# Designing an antibody Fv against a DUF6894 protein

The target is a DUF6894 family protein from Methylobacterium planeticum, possibly a single domain of it.

Target sequence: MPRYYFDLYAGGRTIRDDCGTELPDLKQAGERAIGALADHAQASSPNAPFAGSVTVRDADGGKLMTADMLLRSERRQA

Starting Fv, heavy chain (HC) and light chain (LC): VH: QVQLVQSGAEVKKPGASVKVSCKASGYTFTSHSVHWVRQAPGQGLEYMGWIYPKDGETNYAQKFQGRVTMTRDTSISTVYMEVRRLRSDDTAVYYCATGSAKPKVWGQGTLVTVSS VL: DIVMTQSPSSLSASVGDRVTITCRASQNIYNALHWYQHEPGKAPKLLIYAASNLAGGVTSRFSGSGSGTDFTLTISTLQPEDFATYYCLQMYEFPYTFGGGTKVDIK

The predicted pose of the binder on its target:
């Protein structure tokens, strides 16, 4: 089972993943990256704008994918 | 130095089984998947599946599901790949390769010939 | 299954030539594309991983580019030891699939 590393970039900070996670393939790693971004956005400021990304790396440091998230709230008027 | 050494060539009849061994050295055997790839004569490379030696988990391409079994013996750092109910179109060179995210270091290959 | 289409299937070239080989994926595979060199009678050899990273011990004459669906392997100055068959491998989604291969022959 491949091991993938998830580096988070948000709020002008980088959180490098030195442990990694074993997942069946990159498609599932991508789903996990999106989930991690959503979780971080909630924990940081759930009612404020959020911009962040996760880079998924392989065990040799190859960048396989980047997931980006932009969250903005919009007030709707009836 | 990471090295994979495979068992020798085999000649089998249709309907028989073959079990190819792949002995690993030079790295932590339980930390990296072992991939199996074959090449039939005059054909390209074909990915078969992987085994994770730490827990023995496997994943097989659907073409091989039900006929291929991969196992490991962590005490001797060896994986095994068995193909049952052999057909003439299973004639191929079979390779093992190690690497967490992709095949990186390859064994020398094992020729399996299936003939009546 | 993700289909990997390699072009050309074969080519003839001279020592010193620049050689370009392409792979096209049937869907977005991001950078989960690896390149292998295979000489008959030898084990395959990893050249490029994650689309553009040179594998350890591989000469810098090899380079990879592309992302998403279109990928290129380039040999800048062909040498006698480079006459082989080259394969791309996608590892985005199981089952992992190779391209059909590109045989590079001496002209």
């Amino acid at each position: 089972m491949p091991r993938y590393y998830f580096d988070l970039y948000a709020g002008g900070r980088t959180i490098r993943d030195d442990c990694g996670t074993e997942l069946p393939d990159l498609k599932q790693a991508g789903e996990r990256a999106i989930g991690a971004l959503a979780d971080h956005a909630q924990a940081s400021s759930p009612n404020a704008p959020f911009a962040g990304s996760v880079t998924v790396r392989d065990a040799d440091g190859g960048k396989l994918m980047t997931a980006d998230m932009l969250l903005r709230s919009e007030r709707r008027q009836a | 130095q990471v090295q994979l050494v495979q068992s020798g060539a085999e000649v089998k009849k249709p309907g028989a089984s073959v079990k190819v061994s792949c002995k690993a050295s030079g790295y932590t055997f339980t930390s990296h998947s072992v991939h199996w790839v074959r090449q039939a004569p005059g054909q390209g490379l074909e990915y078969m599946g992987w085994i994770y030696p730490k827990d023995g988990e496997t994943n097989y391409a659907q073409k091989f599901q039900g006929r291929v079994t991969m196992t490991r013996d962590t005490s001797i750092s060896t994986v095994y790949m068995e193909v049952r109910r052999l057909r003439s179109d299973d004639t191929a060179v079979y390779y093992c390769a190690t690497g967490s995210a992709k095949p990186k270091v390859w064994g020398q290959g094992t020729l399996v010939t299936v003939s009546s | 299954d993700i289909v990997m289409t390699q072009s050309p299937s074969s080519l003839s070239a001279s020592v010193g030539d620049r050689v370009t080989i392409t792979c096209r994926a049937s869907q977005n595979i991001y950078n989960a594309l690896h390149w292998y060199q295979h000489e008959p009678g030898k084990a395959p050899k990893l050249l490029i991983y994650a689309a553009s990273n040179l594998a350890g011990g591989v000469t810098s004459r090899f380079s990879g580019s592309g992302s998403g669906t279109d990928f290129t392997l380039t040999i800048s100055t062909l040498q006698p030891e480079d006459f082989a068959t080259y394969y791309c491998l996608q590892m985005y989604e199981f089952p992992y699939t190779f391209g059909g291969g590109t045989k590079v022959d001496i002209k």

Numbering runs sequentially along each chain, and residues without an HC or LC label are the target's. The site spans loop residues M1, P2, Y4, E22, P24, D25, D58, A59, D60, G62 and K63, helical L26 and K27, and strand residues L64 and M65.

Nothing here is measured: all structures and effects on binding come from computation. Each step alters the current lead, initially the starting Fv, and is compared with it.

## 1. LC Y30→N

LC Y30→N is computed to be unfavorable. The CDR-L1 tyrosine rests against M65, and a small, polar asparagine probably covers that greasy side chain poorly. The variant cannot be placed reliably on the target, so its own contacts are unknown.

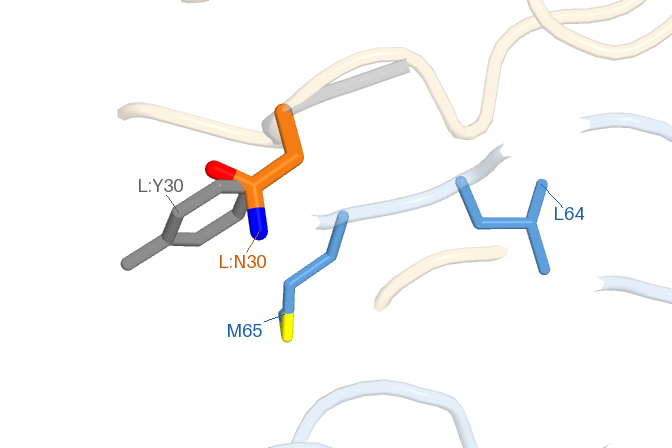
LC Y30→N overlaid on the earlier pose near L64 and M65, with the old side chain gray, the new one orange and target residues blue. Dashes in these pictures mark polar contacts in a single prediction; some don't hold up in repeat predictions, and the text doesn't count them.

## 2. HC S33→N + HC Y52→L

For HC S33→N + HC Y52→L, the predicted effect is negative. The CDR-H1 serine hydrogen-bonds to the M1 backbone, while the CDR-H2 tyrosine lies against E22 and hydrogen-bonds to it. Leucine cannot supply that bond, but either change could be responsible, and no dependable structure emerges.

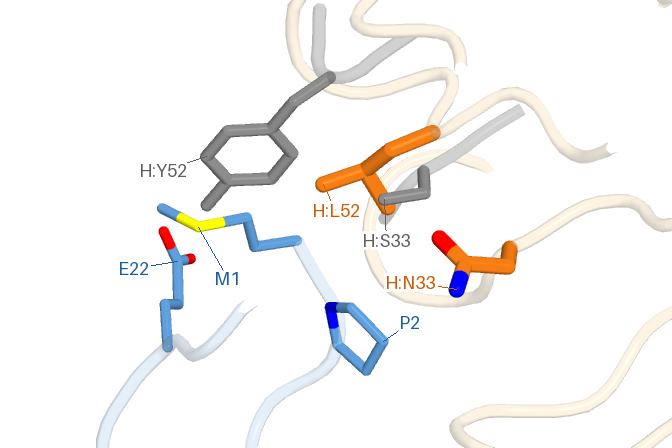
HC S33→N and HC Y52→L with M1, P2 and E22.

## 3. LC Y92→M

LC Y92→M is computed to be unfavorable. In CDR-L3, this tyrosine makes backbone-to-backbone hydrogen bonds with L26 and K27 and leans on both, as well as M65. Methionine has the same backbone atoms, yet the binding mode becomes uncertain, suggesting that the ring matters.

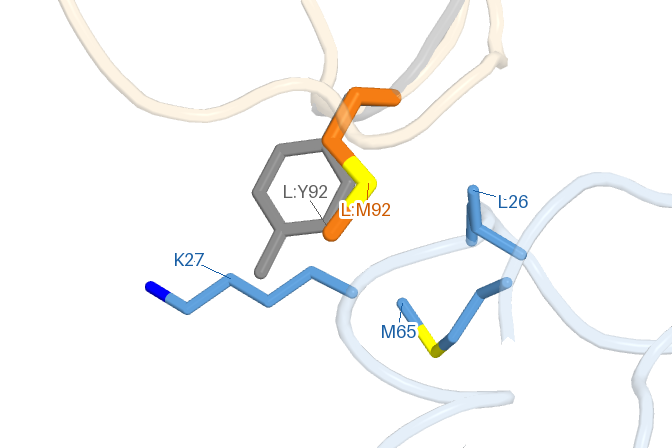
LC Y92→M overlaid on the earlier pose beside L26, K27 and M65.

## 4. HC S33→V + LC Y92→Q

Together, HC S33→V + LC Y92→Q have a negative predicted effect. Valine lacks a hydroxyl to offer the M1 backbone, and glutamine has no ring to lay against L26, K27 and M65. The complex is poorly defined, and the two costs cannot be separated.

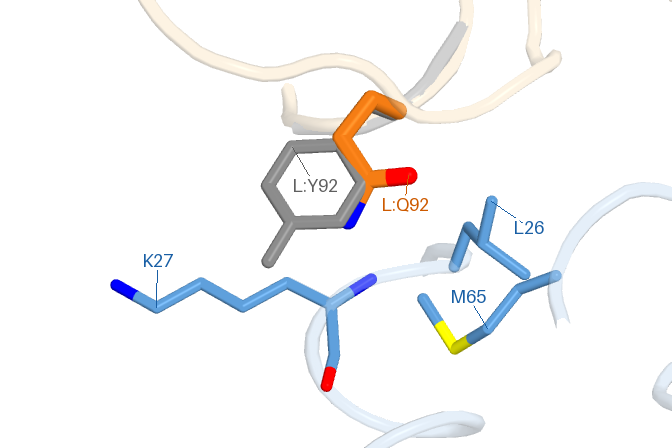
LC Y92→Q overlaid on the earlier pose beside L26, K27 and M65.

## 5. LC I29→D

The predicted effect of LC I29→D is negative. The isoleucine only grazes L26, so contacts explain little, and the variant's placement is unclear. This position commonly anchors CDR-L1 from within, where a charge could unsettle the loop.

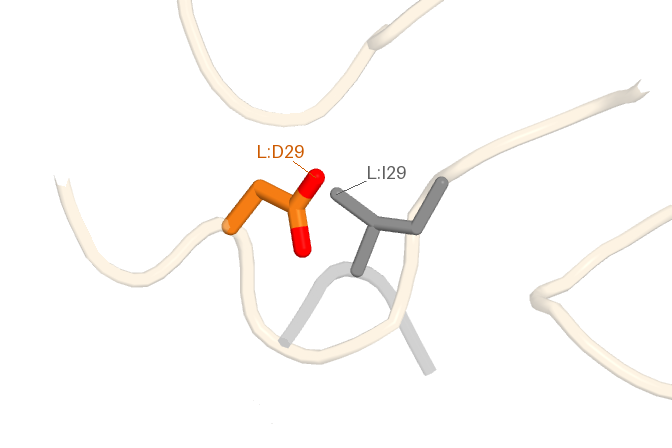
LC I29→D, with no target residue close enough to be drawn.

## 6. HC W50→Y

HC W50→Y is computed to be unfavorable. The CDR-H2 tryptophan presses against M1. Tyrosine is also aromatic, but its shape and hydroxyl may suit this spot less well; there is no trustworthy structure to check.

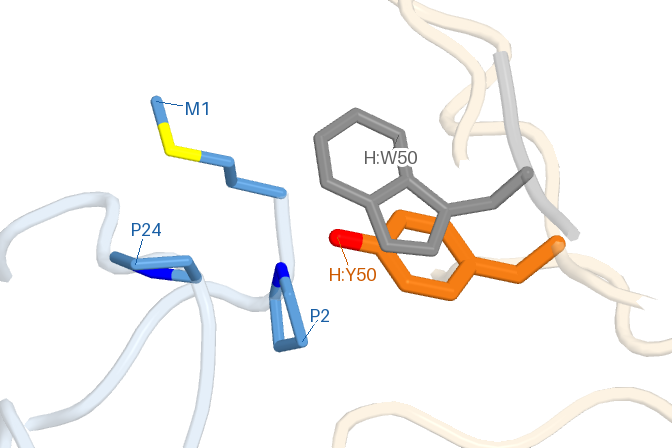
HC W50→Y near M1, P2 and P24.

## 7. LC Y96→V

With LC Y96→V, the predicted effect is negative. This CDR-L3 tyrosine hydrogen-bonds to the P24 backbone and sits against D25. Valine is probably too short to reach this loop, and the Fv's position becomes uncertain.

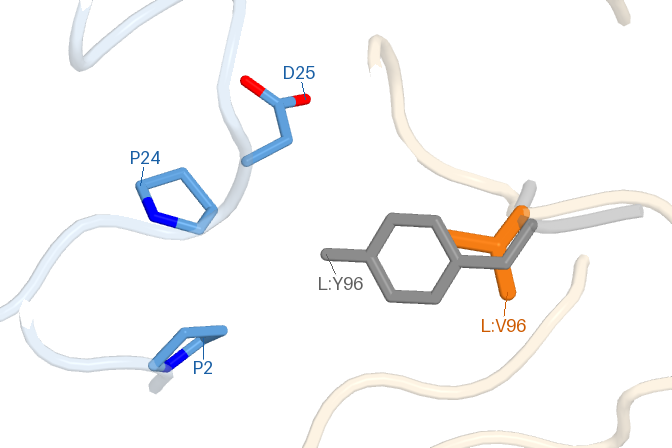
LC Y96→V near P2, P24 and D25.

## 8. HC Y52→W + LC A32→T

The pair HC Y52→W + LC A32→T is computed to be unfavorable. Tryptophan alters the ring and removes the hydroxyl facing E22. Threonine enlarges a CDR-L1 alanine that just brushes L26 and L64. With no reliable complex, either could be the cause.

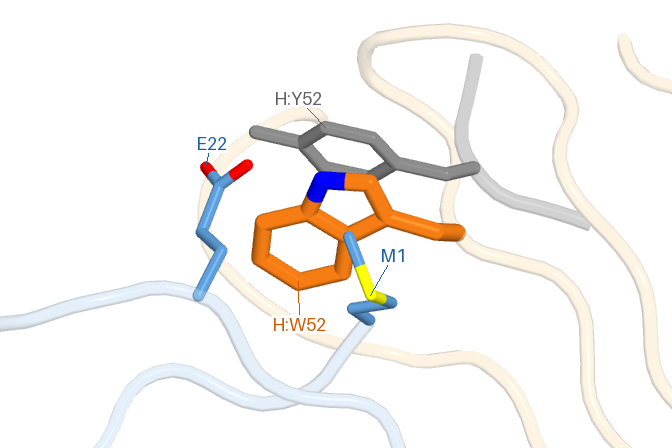
HC Y52→W beside M1 and E22.

## 9. HC Y52→K + LC A50→Y

HC Y52→K + LC A50→Y gives a negative predicted effect, and no convincing binding mode. Lysine could in principle pair with E22, though it gives up the ring. The CDR-L2 alanine nestles against G62, where tyrosine may not fit, but neither change is tested alone.

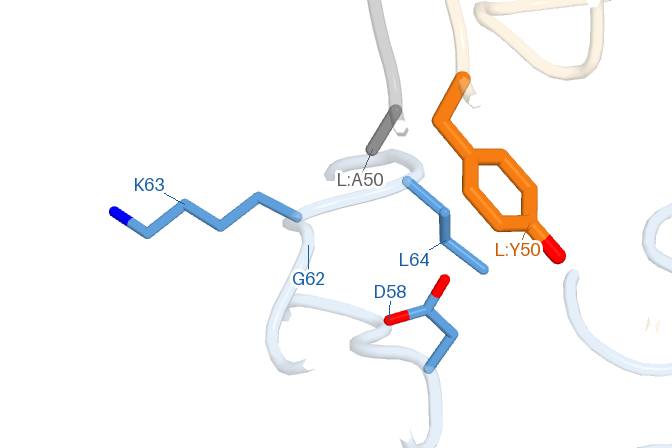
LC A50→Y among D58, G62, K63 and L64.

## 10. HC K102→R

HC K102→R is computed to be favorable. Both residues form salt bridges from CDR-H3 to D58 and D60, so the partners are unchanged. Arginine's broad, flat guanidinium group may span these carboxylates better than lysine's amine. This variant becomes the current lead.

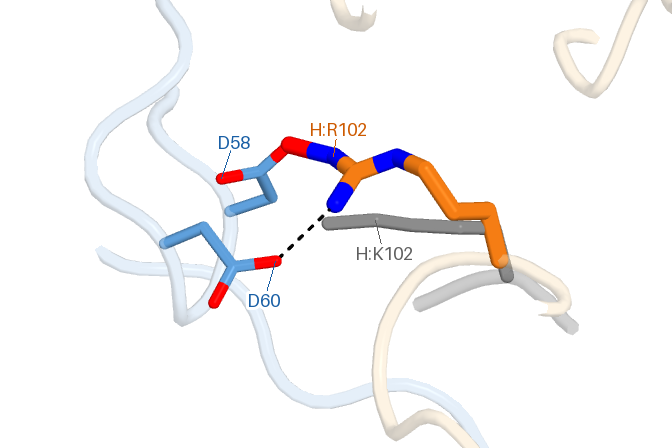
HC K102→R with D58 and D60.

## 11. LC A32→I

LC A32→I has a strongly negative predicted effect, leaving the complex ill defined. Alanine's light touch on L26 and L64 might look like room for more hydrophobic surface. This result, consistent with the threonine in step 8, suggests instead that a branched side chain crowds the spot.

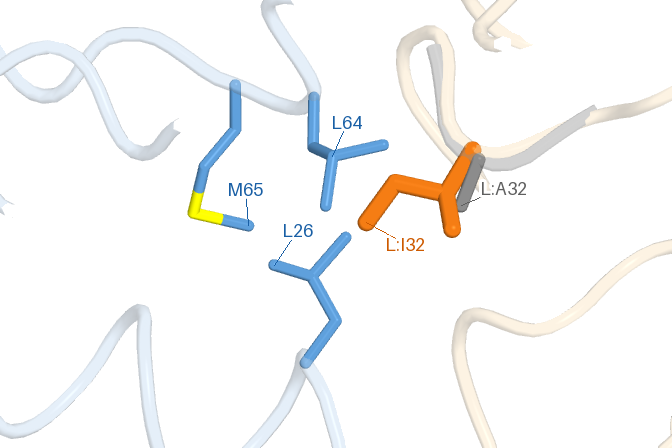
LC A32→I overlaid on the earlier pose near L26, L64 and M65.

## 12. HC A101→T + LC N31→G

HC A101→T + LC N31→G is computed to be highly unfavorable. The CDR-H3 alanine fits against D58. The CDR-L1 asparagine hydrogen-bonds to the K63 backbone, contacts L64 and pairs with its backbone. Threonine may crowd the first site, or glycine loosen the second; the structure is too uncertain to tell.

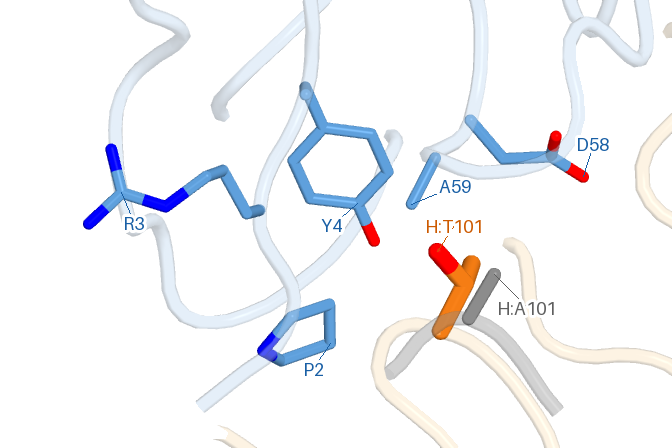
HC A101→T near P2, Y4, D58 and A59.

## 13. HC W50→M

For HC W50→M, the predicted effect is positive. Tryptophan's contact with M1 gives way to a faint touch on P2 and P24, which does not itself explain the gain. A flexible, nonpolar chain may settle here more easily than either ring tried. The current lead now carries HC M50 and HC R102.

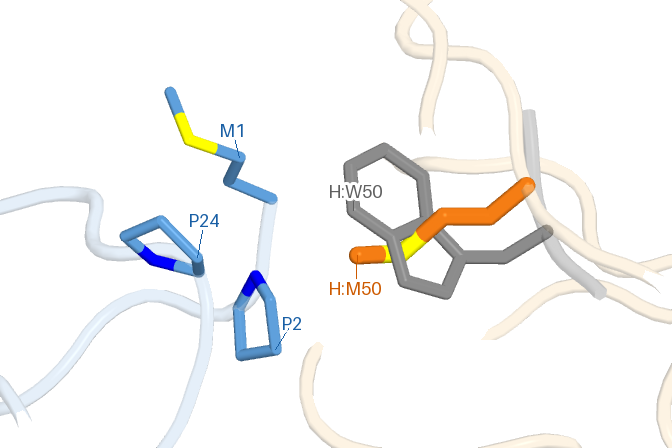
HC W50→M near M1, P2 and P24.

## 14. LC Y49→E

LC Y49→E is computed to be very unfavorable. This framework tyrosine hydrogen-bonds to the D60 backbone and lies over D60 and G62. Glutamate removes the ring and probably repels the acidic loop, although the variant cannot be positioned with confidence.

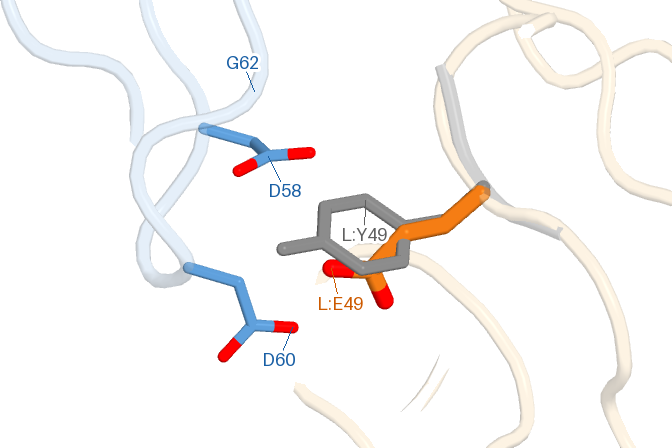
LC Y49→E overlaid on the earlier pose near D58, D60 and G62.

## 15. HC R102→K

Reverting with HC R102→K has a large negative predicted effect. Lysine bridged D58 and D60 in the starting Fv, but alongside HC M50 it yields no dependable complex. This supports step 10: the shape of the charged group seems to matter, and the methionine's benefit may depend on arginine.

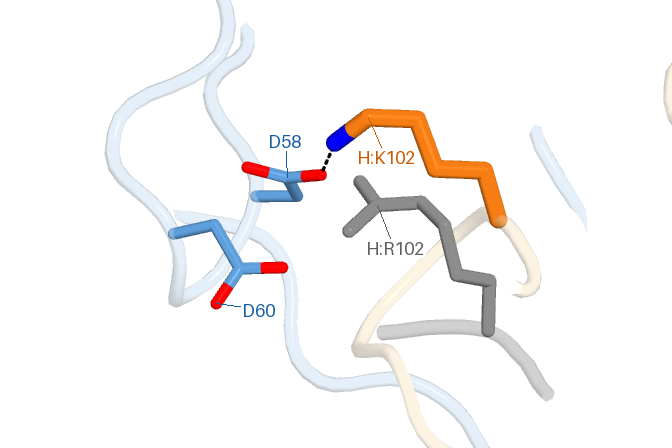
HC R102→K with D58 and D60.

## 16. LC Y49→F + LC Y92→R

LC Y49→F + LC Y92→R is computed to be markedly unfavorable. Phenylalanine lacks the hydroxyl for bonding to the D60 backbone. Arginine replaces the ring against L26 and K27, bringing positive charge near that lysine. Either may contribute, and the resulting arrangement is unresolved.

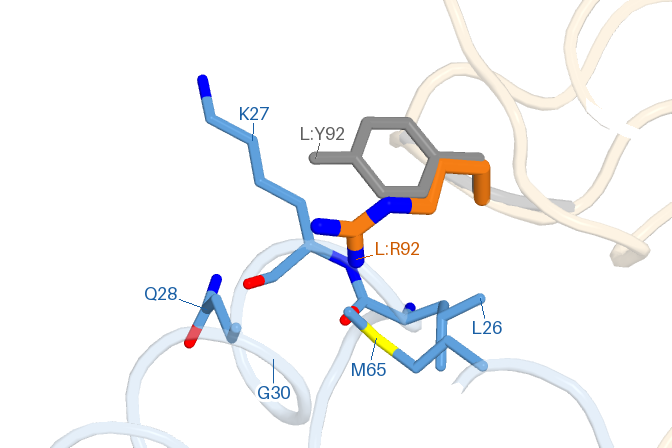
LC Y92→R overlaid on the earlier pose near L26, K27 and M65.

## 17. LC N31→L + LC Y96→W

The predicted effect of LC N31→L + LC Y96→W is strongly positive. Leucine gives up the hydrogen bond to K63 but lies against K63 and L64, keeping the backbone pairing with L64. Tryptophan trades the bond to P24 for contact with P2 and D25.

Elsewhere, HC S100 gains a hydrogen bond to D60, while those from HC S33 to M1 and LC Y49 to D60 disappear. Better nonpolar packing plausibly outweighs the lost bonds, though neither change can be credited alone. Both enter the current lead.

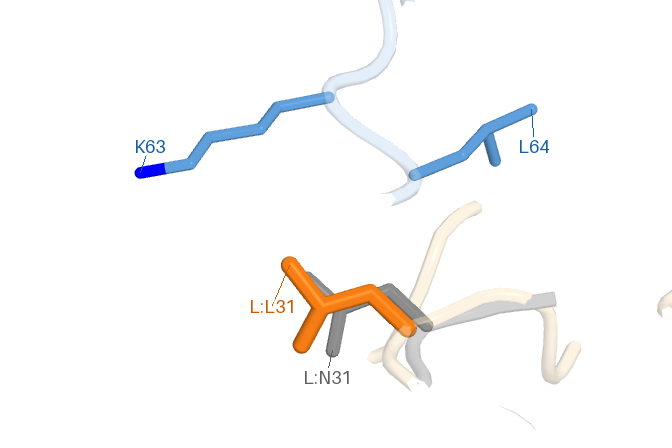
LC N31→L with K63 and L64.

## 18. HC Y52→R

HC Y52→R is computed to be roughly neutral. A salt bridge to E22 replaces tyrosine's hydrogen bond and packing, while HC E57 loses contact with M1. Gains and losses appear to cancel, and the current lead keeps tyrosine.

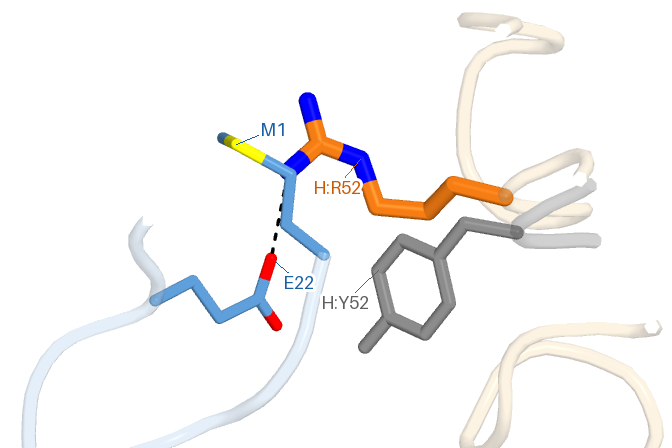
HC Y52→R beside M1 and E22.

## What this target wants

The best design is that of step 17, carrying HC W50→M + HC K102→R + LC N31→L + LC Y96→W. Its interface is confidently modelled, and its predicted binding is far better than at the start.

Final sequence: VH: QVQLVQSGAEVKKPGASVKVSCKASGYTFTSHSVHWVRQAPGQGLEYMGMIYPKDGETNYAQKFQGRVTMTRDTSISTVYMEVRRLRSDDTAVYYCATGSARPKVWGQGTLVTVSS VL: DIVMTQSPSSLSASVGDRVTITCRASQNIYLALHWYQHEPGKAPKLLIYAASNLAGGVTSRFSGSGSGTDFTLTISTLQPEDFATYYCLQMYEFPWTFGGGTKVDIK

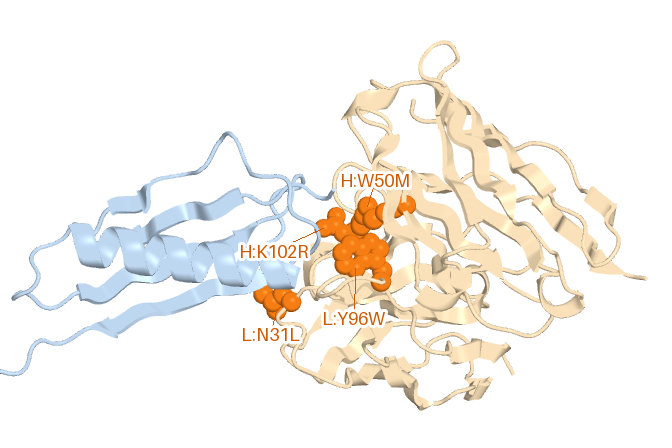
The whole final complex, target pale blue and binder pale orange, with side chains that differ from the start as orange spheres.

At the acidic D58 and D60 loop, the predictions favor arginine at HC 102, with tyrosine retained at LC 49 against G62. Near P2 and D25 they favor methionine at HC 50 and tryptophan at LC 96, the latter tested only together with LC L31 against K63 and L64.

They also favor keeping LC Y30 on M65 and LC Y92 on L26 and K27. Opposite E22, HC 52 accepts tyrosine or arginine. LC E93's salt bridge to K27 and LC F94's backbone bond to D25 persist, but neither position was varied.

The predictions argue against acids at LC 29 and LC 49, smaller side chains at LC 30 and LC 96, and added bulk at LC 32. Keeping LC 50 and HC 101 small also looks prudent, though that evidence comes only from paired changes.